Shaping a nanobody against nucleoside diphosphate kinase

How does one binding surface satisfy both oily side chains and exposed polar groups? This site on nucleoside diphosphate kinase places helical leucine and phenylalanine residues beside loops that carry acids and open backbone. Covering the first kind of surface is usually favorable, while covering the second means replacing the hydrogen bonds that water supplied.

The target sequence: MERTFIMIKPDGVKRKMIGEIFKRFEQKGYKLESIKSLVPGVEIIRKHYKEHVNKPFYKSLEEFMTSGMVIPMVWSGINIISGARKIAGATNPNDADIGTIRGDYATEVDNNLVHTSDSPKSAEEEINTWFDVSELKSSN

The starting nanobody: QLQLVESGGGLVQAGGSMRLSCAASGSIAGKVMGWHRQAPGKQRELVAAIFNTSTLYDDSVKGRFTISRDNTKNTVYLQMNSLKVEDTAVYYCARLGRITWTAQYWGQGTQVTVSS

A model of the two together, with the target as the first chain:
Amino acid sequence: MERTFIMIKPDGVKRKMIGEIFKRFEQKGYKLESIKSLVPGVEIIRKHYKEHVNKPFYKSLEEFMTSGMVIPMVWSGINIISGARKIAGATNPNDADIGTIRGDYATEVDNNLVHTSDSPKSAEEEINTWFDVSELKSSN
Amino acid sequence: QLQLVESGGGLVQAGGSMRLSCAASGSIAGKVMGWHRQAPGKQRELVAAIFNTSTLYDDSVKGRFTISRDNTKNTVYLQMNSLKVEDTAVYYCARLGRITWTAQYWGQGTQVTVSS
């Protein structure tokens, strides 16, 4: 079963959007495999955003992502990587369709609530960055 | 909603200079601001961006264009020197996000035409 990484970002948590975001993926029929909460340190943020560490915006990104609690999650389902992207909506909320998380609830690109993996490779890397093997368990 | 209004475009001879201005309806302090351009038949591309004292330029304009800002006037400028025919485009002011410098708000654009 295809898996993806979904994370509620500090702005989504601060705005008390955890339940609404969670609901949209659950009601689509996707299965929650793992969930946790933490305030990220700089080390995990550098690993997650390794492609951006040398960009001029990286300091602002790191400061934002370490500013409060995040909710990383692993979900599974048919075509979930692309499906989760569709549920989240376009990165710029001005371009996000009504009915998507960002289209319904976000107004600024920096405060767009949620992260979803953009490819099978990214999904695998992001899952492994945020979760240990012991945290990734199947129903028995 | 932030509104951005460009001015200062027009016709200029190759080798000449022009200064574009972008007036914002709200504070630009602490924001990433940019100039993009769209030549006929091409995609809109980032030309210059500024965040605090940090600047970024496309290689095609380095040494010729200078982006600056006046936070007290909520205005961003693009000084364009040594203009070339290939600089002909509609120039757009944008407010960019901090995370990926993705444009969120656009101005209406101002035409810059460089004649040989």

Residues are numbered sequentially along each chain, without an antibody scheme. All structures and binding effects here are computed, and none is an experimental measurement.

At the start, the binder works through its CDR3 loop. Its R98, I99 and W101 lie against target P56, F57, S60, L61 and F64, with the first two also making backbone hydrogen bonds to target D110. Binder T102, A103 and Q104 reach target N92, N94 and T107 to V109. Each round compares a variant with the template, the best design so far, and every substitution is in the binder.

1. Is the A103N/Q104K variant a stronger or weaker binder than the template? Prediction: Much weaker. In the template, the backbones of A103 and Q104 bond to target N92 and N94, and the glutamine also bonds to the backbone of target T107 and V109. The variant has no reliable placement. Lysine cannot reproduce an amide's bonding pattern and asparagine needs more room than alanine, so either could be responsible.

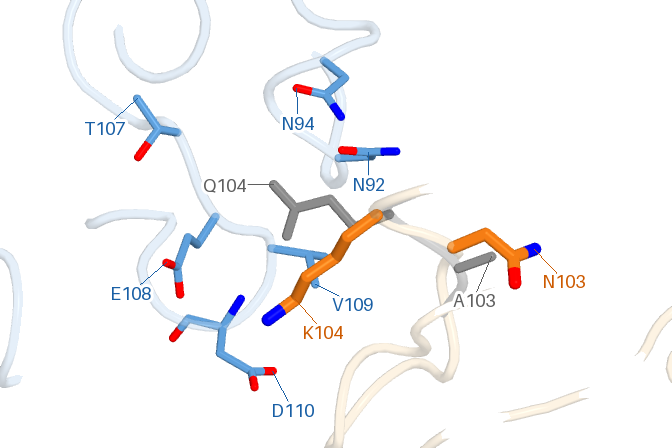
A103N/Q104K is laid onto the template's pose near target N92, N94 and T107 to D110, with old side chains gray, new ones orange and target residues blue. The close-ups each come from a single predicted structure, whose polar contacts are dashed; a bond that most other predictions lack is treated as absent in the text.

2. Does W101L damage binding to the target? Prediction: It doesn't; binding is about the same. Tryptophan covers target P56 and F57, whereas leucine reaches only F57. The binder shifts, giving up I99's contacts with target F64 and D110 while its F51 meets target K59 and S60 and its S54 meets F57. Gains and losses may cancel, and the template keeps W101.

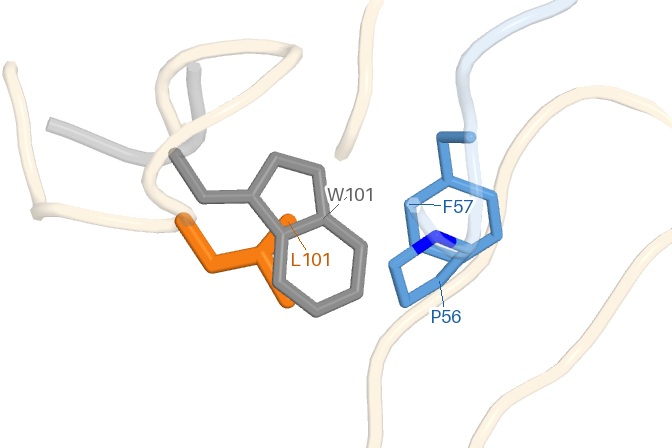
W101L is shown beside target P56 and F57.

3. Can you tell me whether Q104H improves affinity? Prediction: No, affinity drops sharply. Glutamine rests against target E108 and V109 while bonding to that loop's backbone, but with histidine no dependable complex emerges. A rigid ring probably cannot put its donor and acceptor where the flexible amide does.

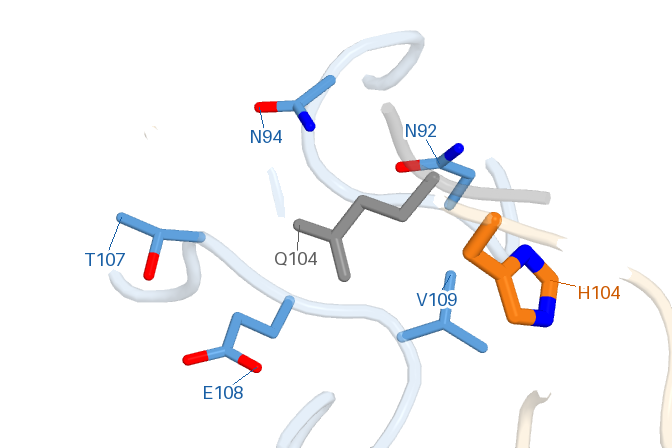
Q104H is shown with target N92, N94 and T107 to V109.

4. Is R95K likely to hurt the interaction? Prediction: Yes, it likely hurts a great deal. Binder R95, at the start of CDR3, only grazes target E108, yet the lysine variant cannot be placed with confidence. Positive charge alone appears insufficient, although so faint a contact does not explain the size of the loss.

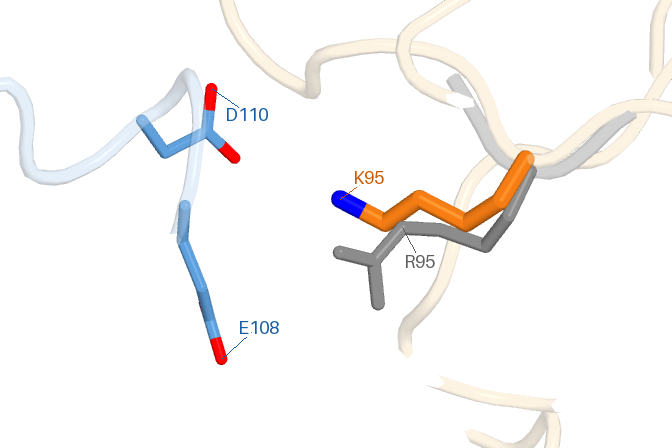
R95K is laid onto the template's pose near target E108 and D110.

5. Does G97D make a stronger or weaker binder? Prediction: Far weaker. The CDR3 glycine brushes target V109 and D110, and the aspartate variant finds no convincing fit. The new side chain may crowd the loop, restrict its backbone or repel the target's nearby acid.

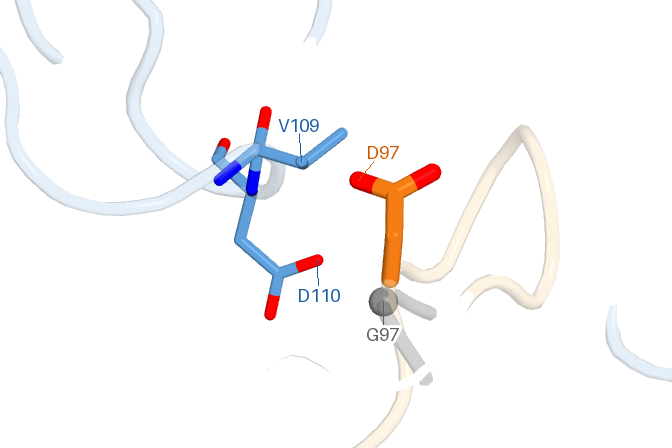
G97D is shown beside target V109 and D110.

6. Would you expect G97Q/I99L to damage binding? Prediction: It does; binding suffers badly. In the template, G97 skims the target's acidic loop and I99 sits against target L61, F64 and D110. The variant's position is uncertain. A need for glycine at 97 would fit both this round and the previous one, but leucine's different branching could also contribute.

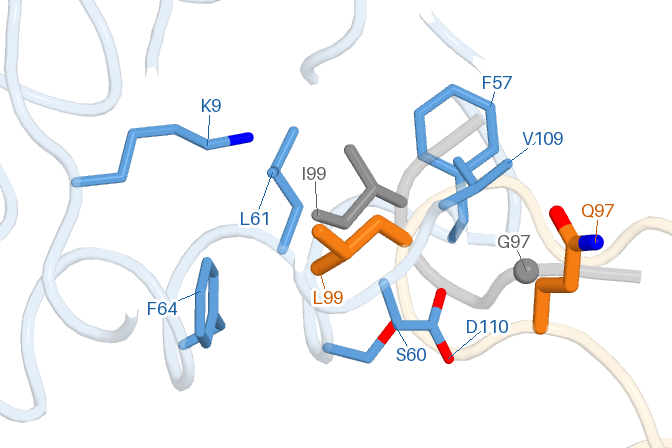
G97Q/I99L is shown with target residues including L61, F64, V109 and D110.

7. Does Y105H improve this binder's affinity? Prediction: No, affinity falls steeply. Binder Y105, at the end of CDR3, makes only glancing contact with target N94, and histidine leaves no trustworthy bound arrangement. The contacts offer little explanation, though tyrosine may support the loop's own shape.

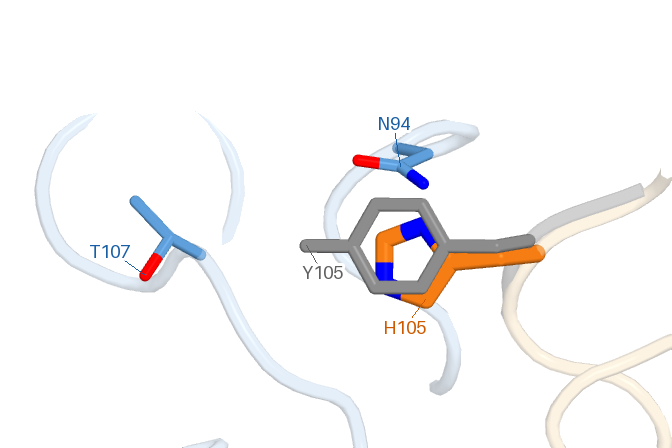
Y105H is laid onto the template's pose near target N94 and T107.

8. Could you say whether I99Y is likely to hurt the interaction? Prediction: No, it should help greatly. Tyrosine keeps isoleucine's contacts with target L61, F64 and D110, including the backbone hydrogen bond, and extends to S60. Binder R95 also gains a salt bridge with target E108. The broad ring plausibly covers the helix more fully and seats the loop better. I99Y enters the template.

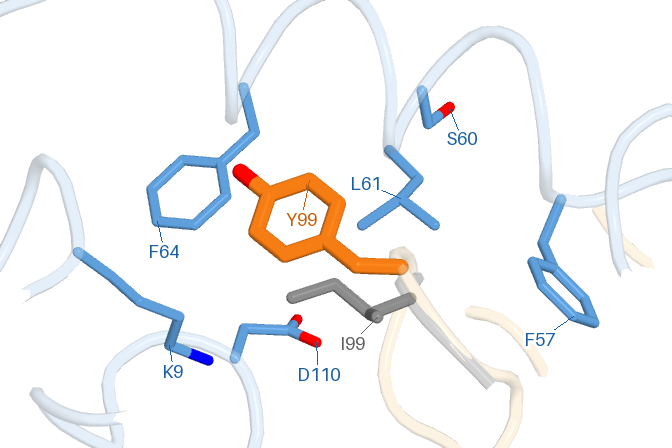
I99Y is shown with target residues including S60, L61, F64 and D110.

9. Is the T100W variant stronger or weaker than this template? Prediction: Stronger. The CDR3 threonine scarcely reaches target F57, while tryptophan lies against H52, K55, F57 and Y58. The binder moves, bringing its V32, A49 and F51 onto target F57 but losing the R95 salt bridge and Y99's contacts with target S60 and F64. The added nonpolar burial seems to outweigh those losses, and T100W is carried forward.

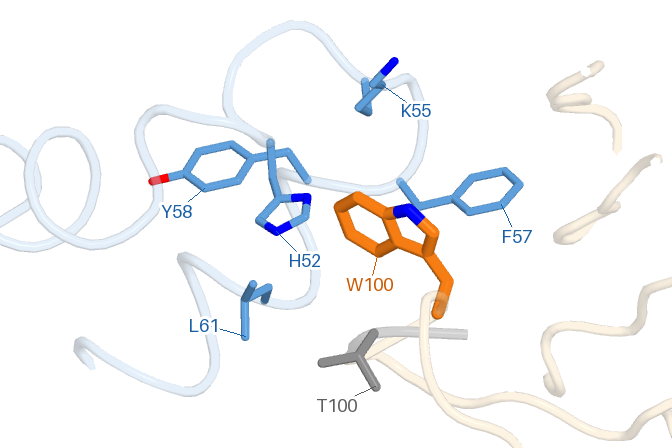
T100W is shown among target H52, K55, F57, Y58 and L61.

10. Does R98W harm binding? Prediction: It does; binding suffers severely. Binder R98 now lies along target L61, F64 and D110, and hydrogen-bonds to D110 through both backbone and side chain. With tryptophan, no credible binding geometry appears. A flexible, positive side chain probably suits this border between oily and acidic surfaces better than a bulky ring.

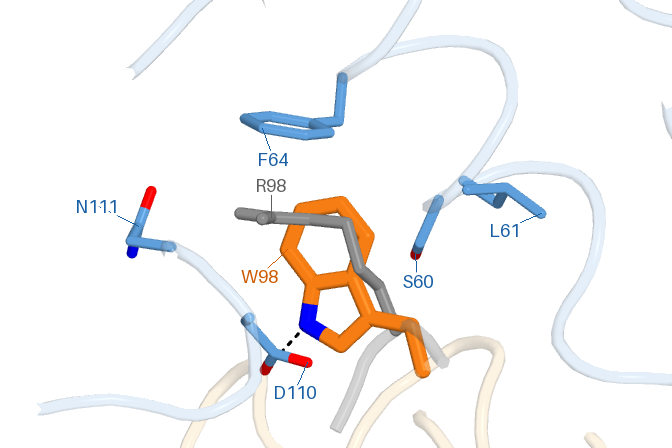
R98W is shown with target S60, L61, F64, D110 and N111.

11. Would you say L56F/T102I improves affinity? Prediction: No, affinity drops. In CDR2, binder L56 touches target P56 and F57, whereas phenylalanine keeps only P56. In CDR3, isoleucine meets target T91 and V109 just as threonine does. Binder R98 gains target S60, but W100 loses target H52 and Y58. That looser packing may explain the decline, which cannot be assigned to either substitution alone.

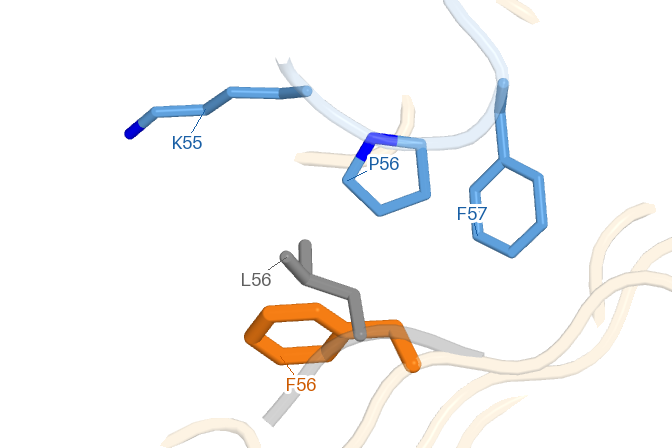
L56F is shown beside target K55, P56 and F57.

12. Is L56F/W100L likely to hurt the interaction? Prediction: No, it should help. Binder F56 again touches only target P56. Leucine at 100 keeps target H52 and F57, and trades K55 and Y58 for L61. The binder shifts, lifting its V32, A49 and F51 off target F57 while recovering the R95 salt bridge and Y99's contacts with target S60 and F64. Leucine may fill this space without displacing its neighbors, although neither substitution is tested alone. Both join the template.

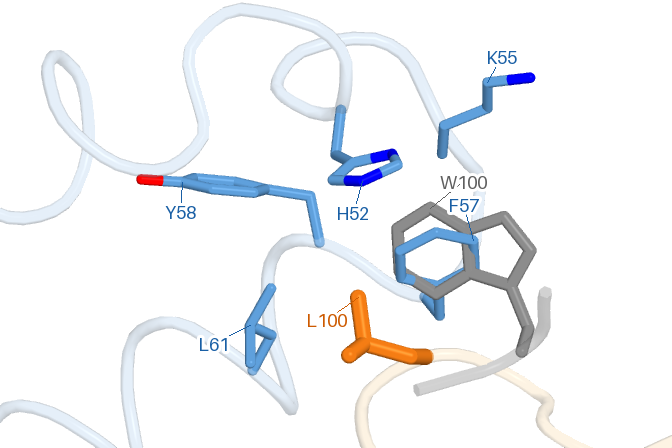
W100L is shown among target H52, K55, F57, Y58 and L61.

13. Does Q104R give a stronger or weaker binder? Prediction: Much weaker. Arginine forms a salt bridge with target E108 but gives up glutamine's hydrogen bonds to target N92, N94, T107 and V109. The binder repositions, with its F51 meeting target K59, S60 and E63, while R95 loses its bridge and Y99 leaves target S60 and F64. One charge pair seems a poor exchange for a fitted hydrogen-bond network.

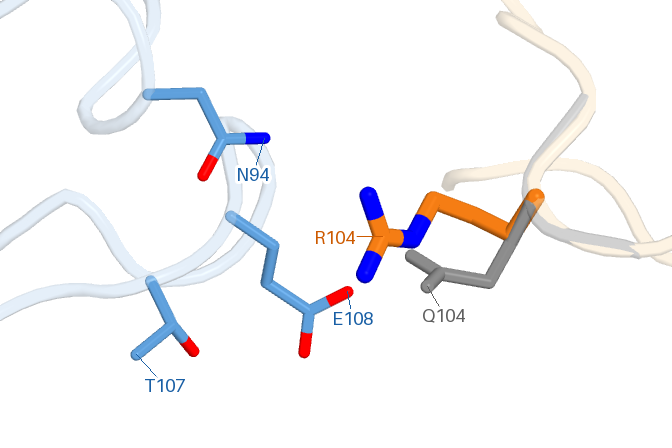
Q104R is shown near target N94, T107 and E108, with the template laid onto the variant's pose.

14. Can you judge whether Y105S damages binding? Prediction: It does; binding suffers heavily. Tyrosine's light touch on target N94 gives way to no stable contact. The binder moves, bringing its F51 and N52 to target E63, while Y99 loses its bond to target D110 and L100 leaves target H52. As with histidine, the effect looks indirect, suggesting that tyrosine braces CDR3.

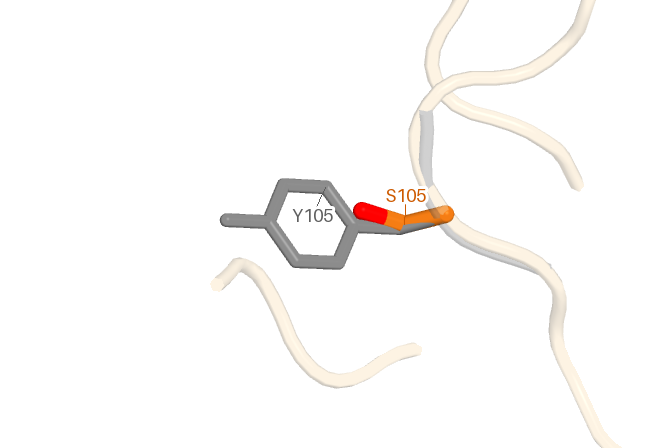
Y105S is shown with the template laid onto the variant's pose and no target residue close enough to draw.

15. Does A103I raise affinity for the target? Prediction: No, affinity drops a long way. Alanine's backbone bonds to target N92, which isoleucine merely grazes. Binder Y99 loses target S60, F64 and its bond to D110, and new contacts from binder F51 and R98 around target S60 do not compensate. A branched side chain may distort this stretch, and a need for smallness would also fit round 1.

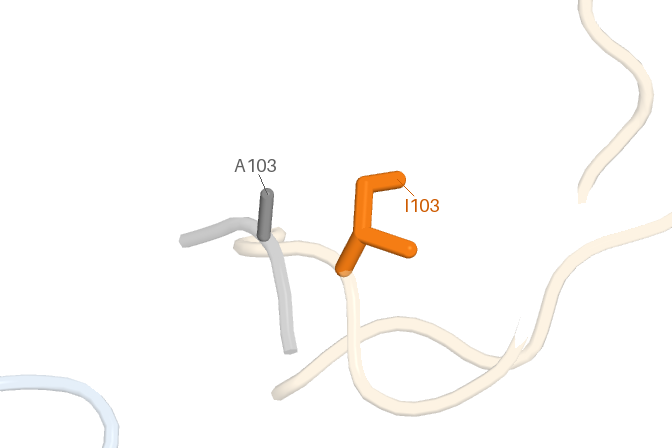
A103I is shown with no target residue close enough to draw.

The best design overall is the template from round 12. It carries L56F/I99Y/T100L relative to the start and is predicted to bind far better, with a confidently modelled interface.

Its sequence: QLQLVESGGGLVQAGGSMRLSCAASGSIAGKVMGWHRQAPGKQRELVAAIFNTSTFYDDSVKGRFTISRDNTKNTVYLQMNSLKVEDTAVYYCARLGRYLWTAQYWGQGTQVTVSS

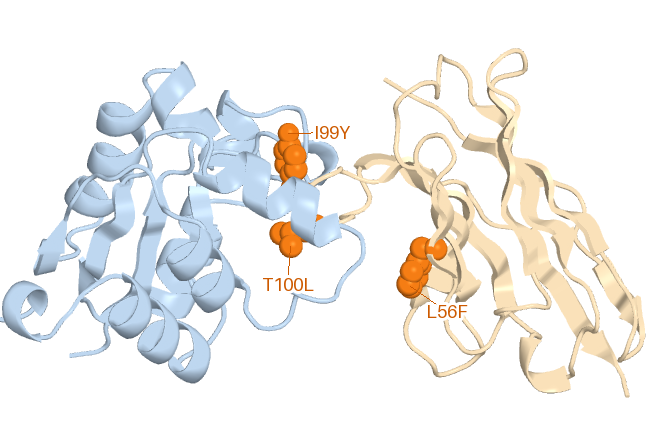
The whole final complex has the target in pale blue and the binder in pale orange, with the L56F/I99Y/T100L side chains as orange spheres.

So what does this target want? The predictions favor a CDR3 that covers the nonpolar patch while keeping its hydrogen bonds to the target's loops. For the patch, they favor tyrosine at binder 99 against target S60, L61 and F64, and a hydrophobic residue at 100 against target H52 and F57, best of all leucine paired with binder F56. Position 101 accepts tryptophan or leucine. For the loops, they favor binder R95 near target E108, R98 at target D110, and Q104 bonding to the backbone of target T107 and V109, with binder T102 retained alongside. They also favor keeping the binder's small G97 and A103 and its aromatic Y105. They argue against enlarging those small residues, replacing the amide at 104, swapping either arginine, or treating a residue as free to change because it hardly meets the target.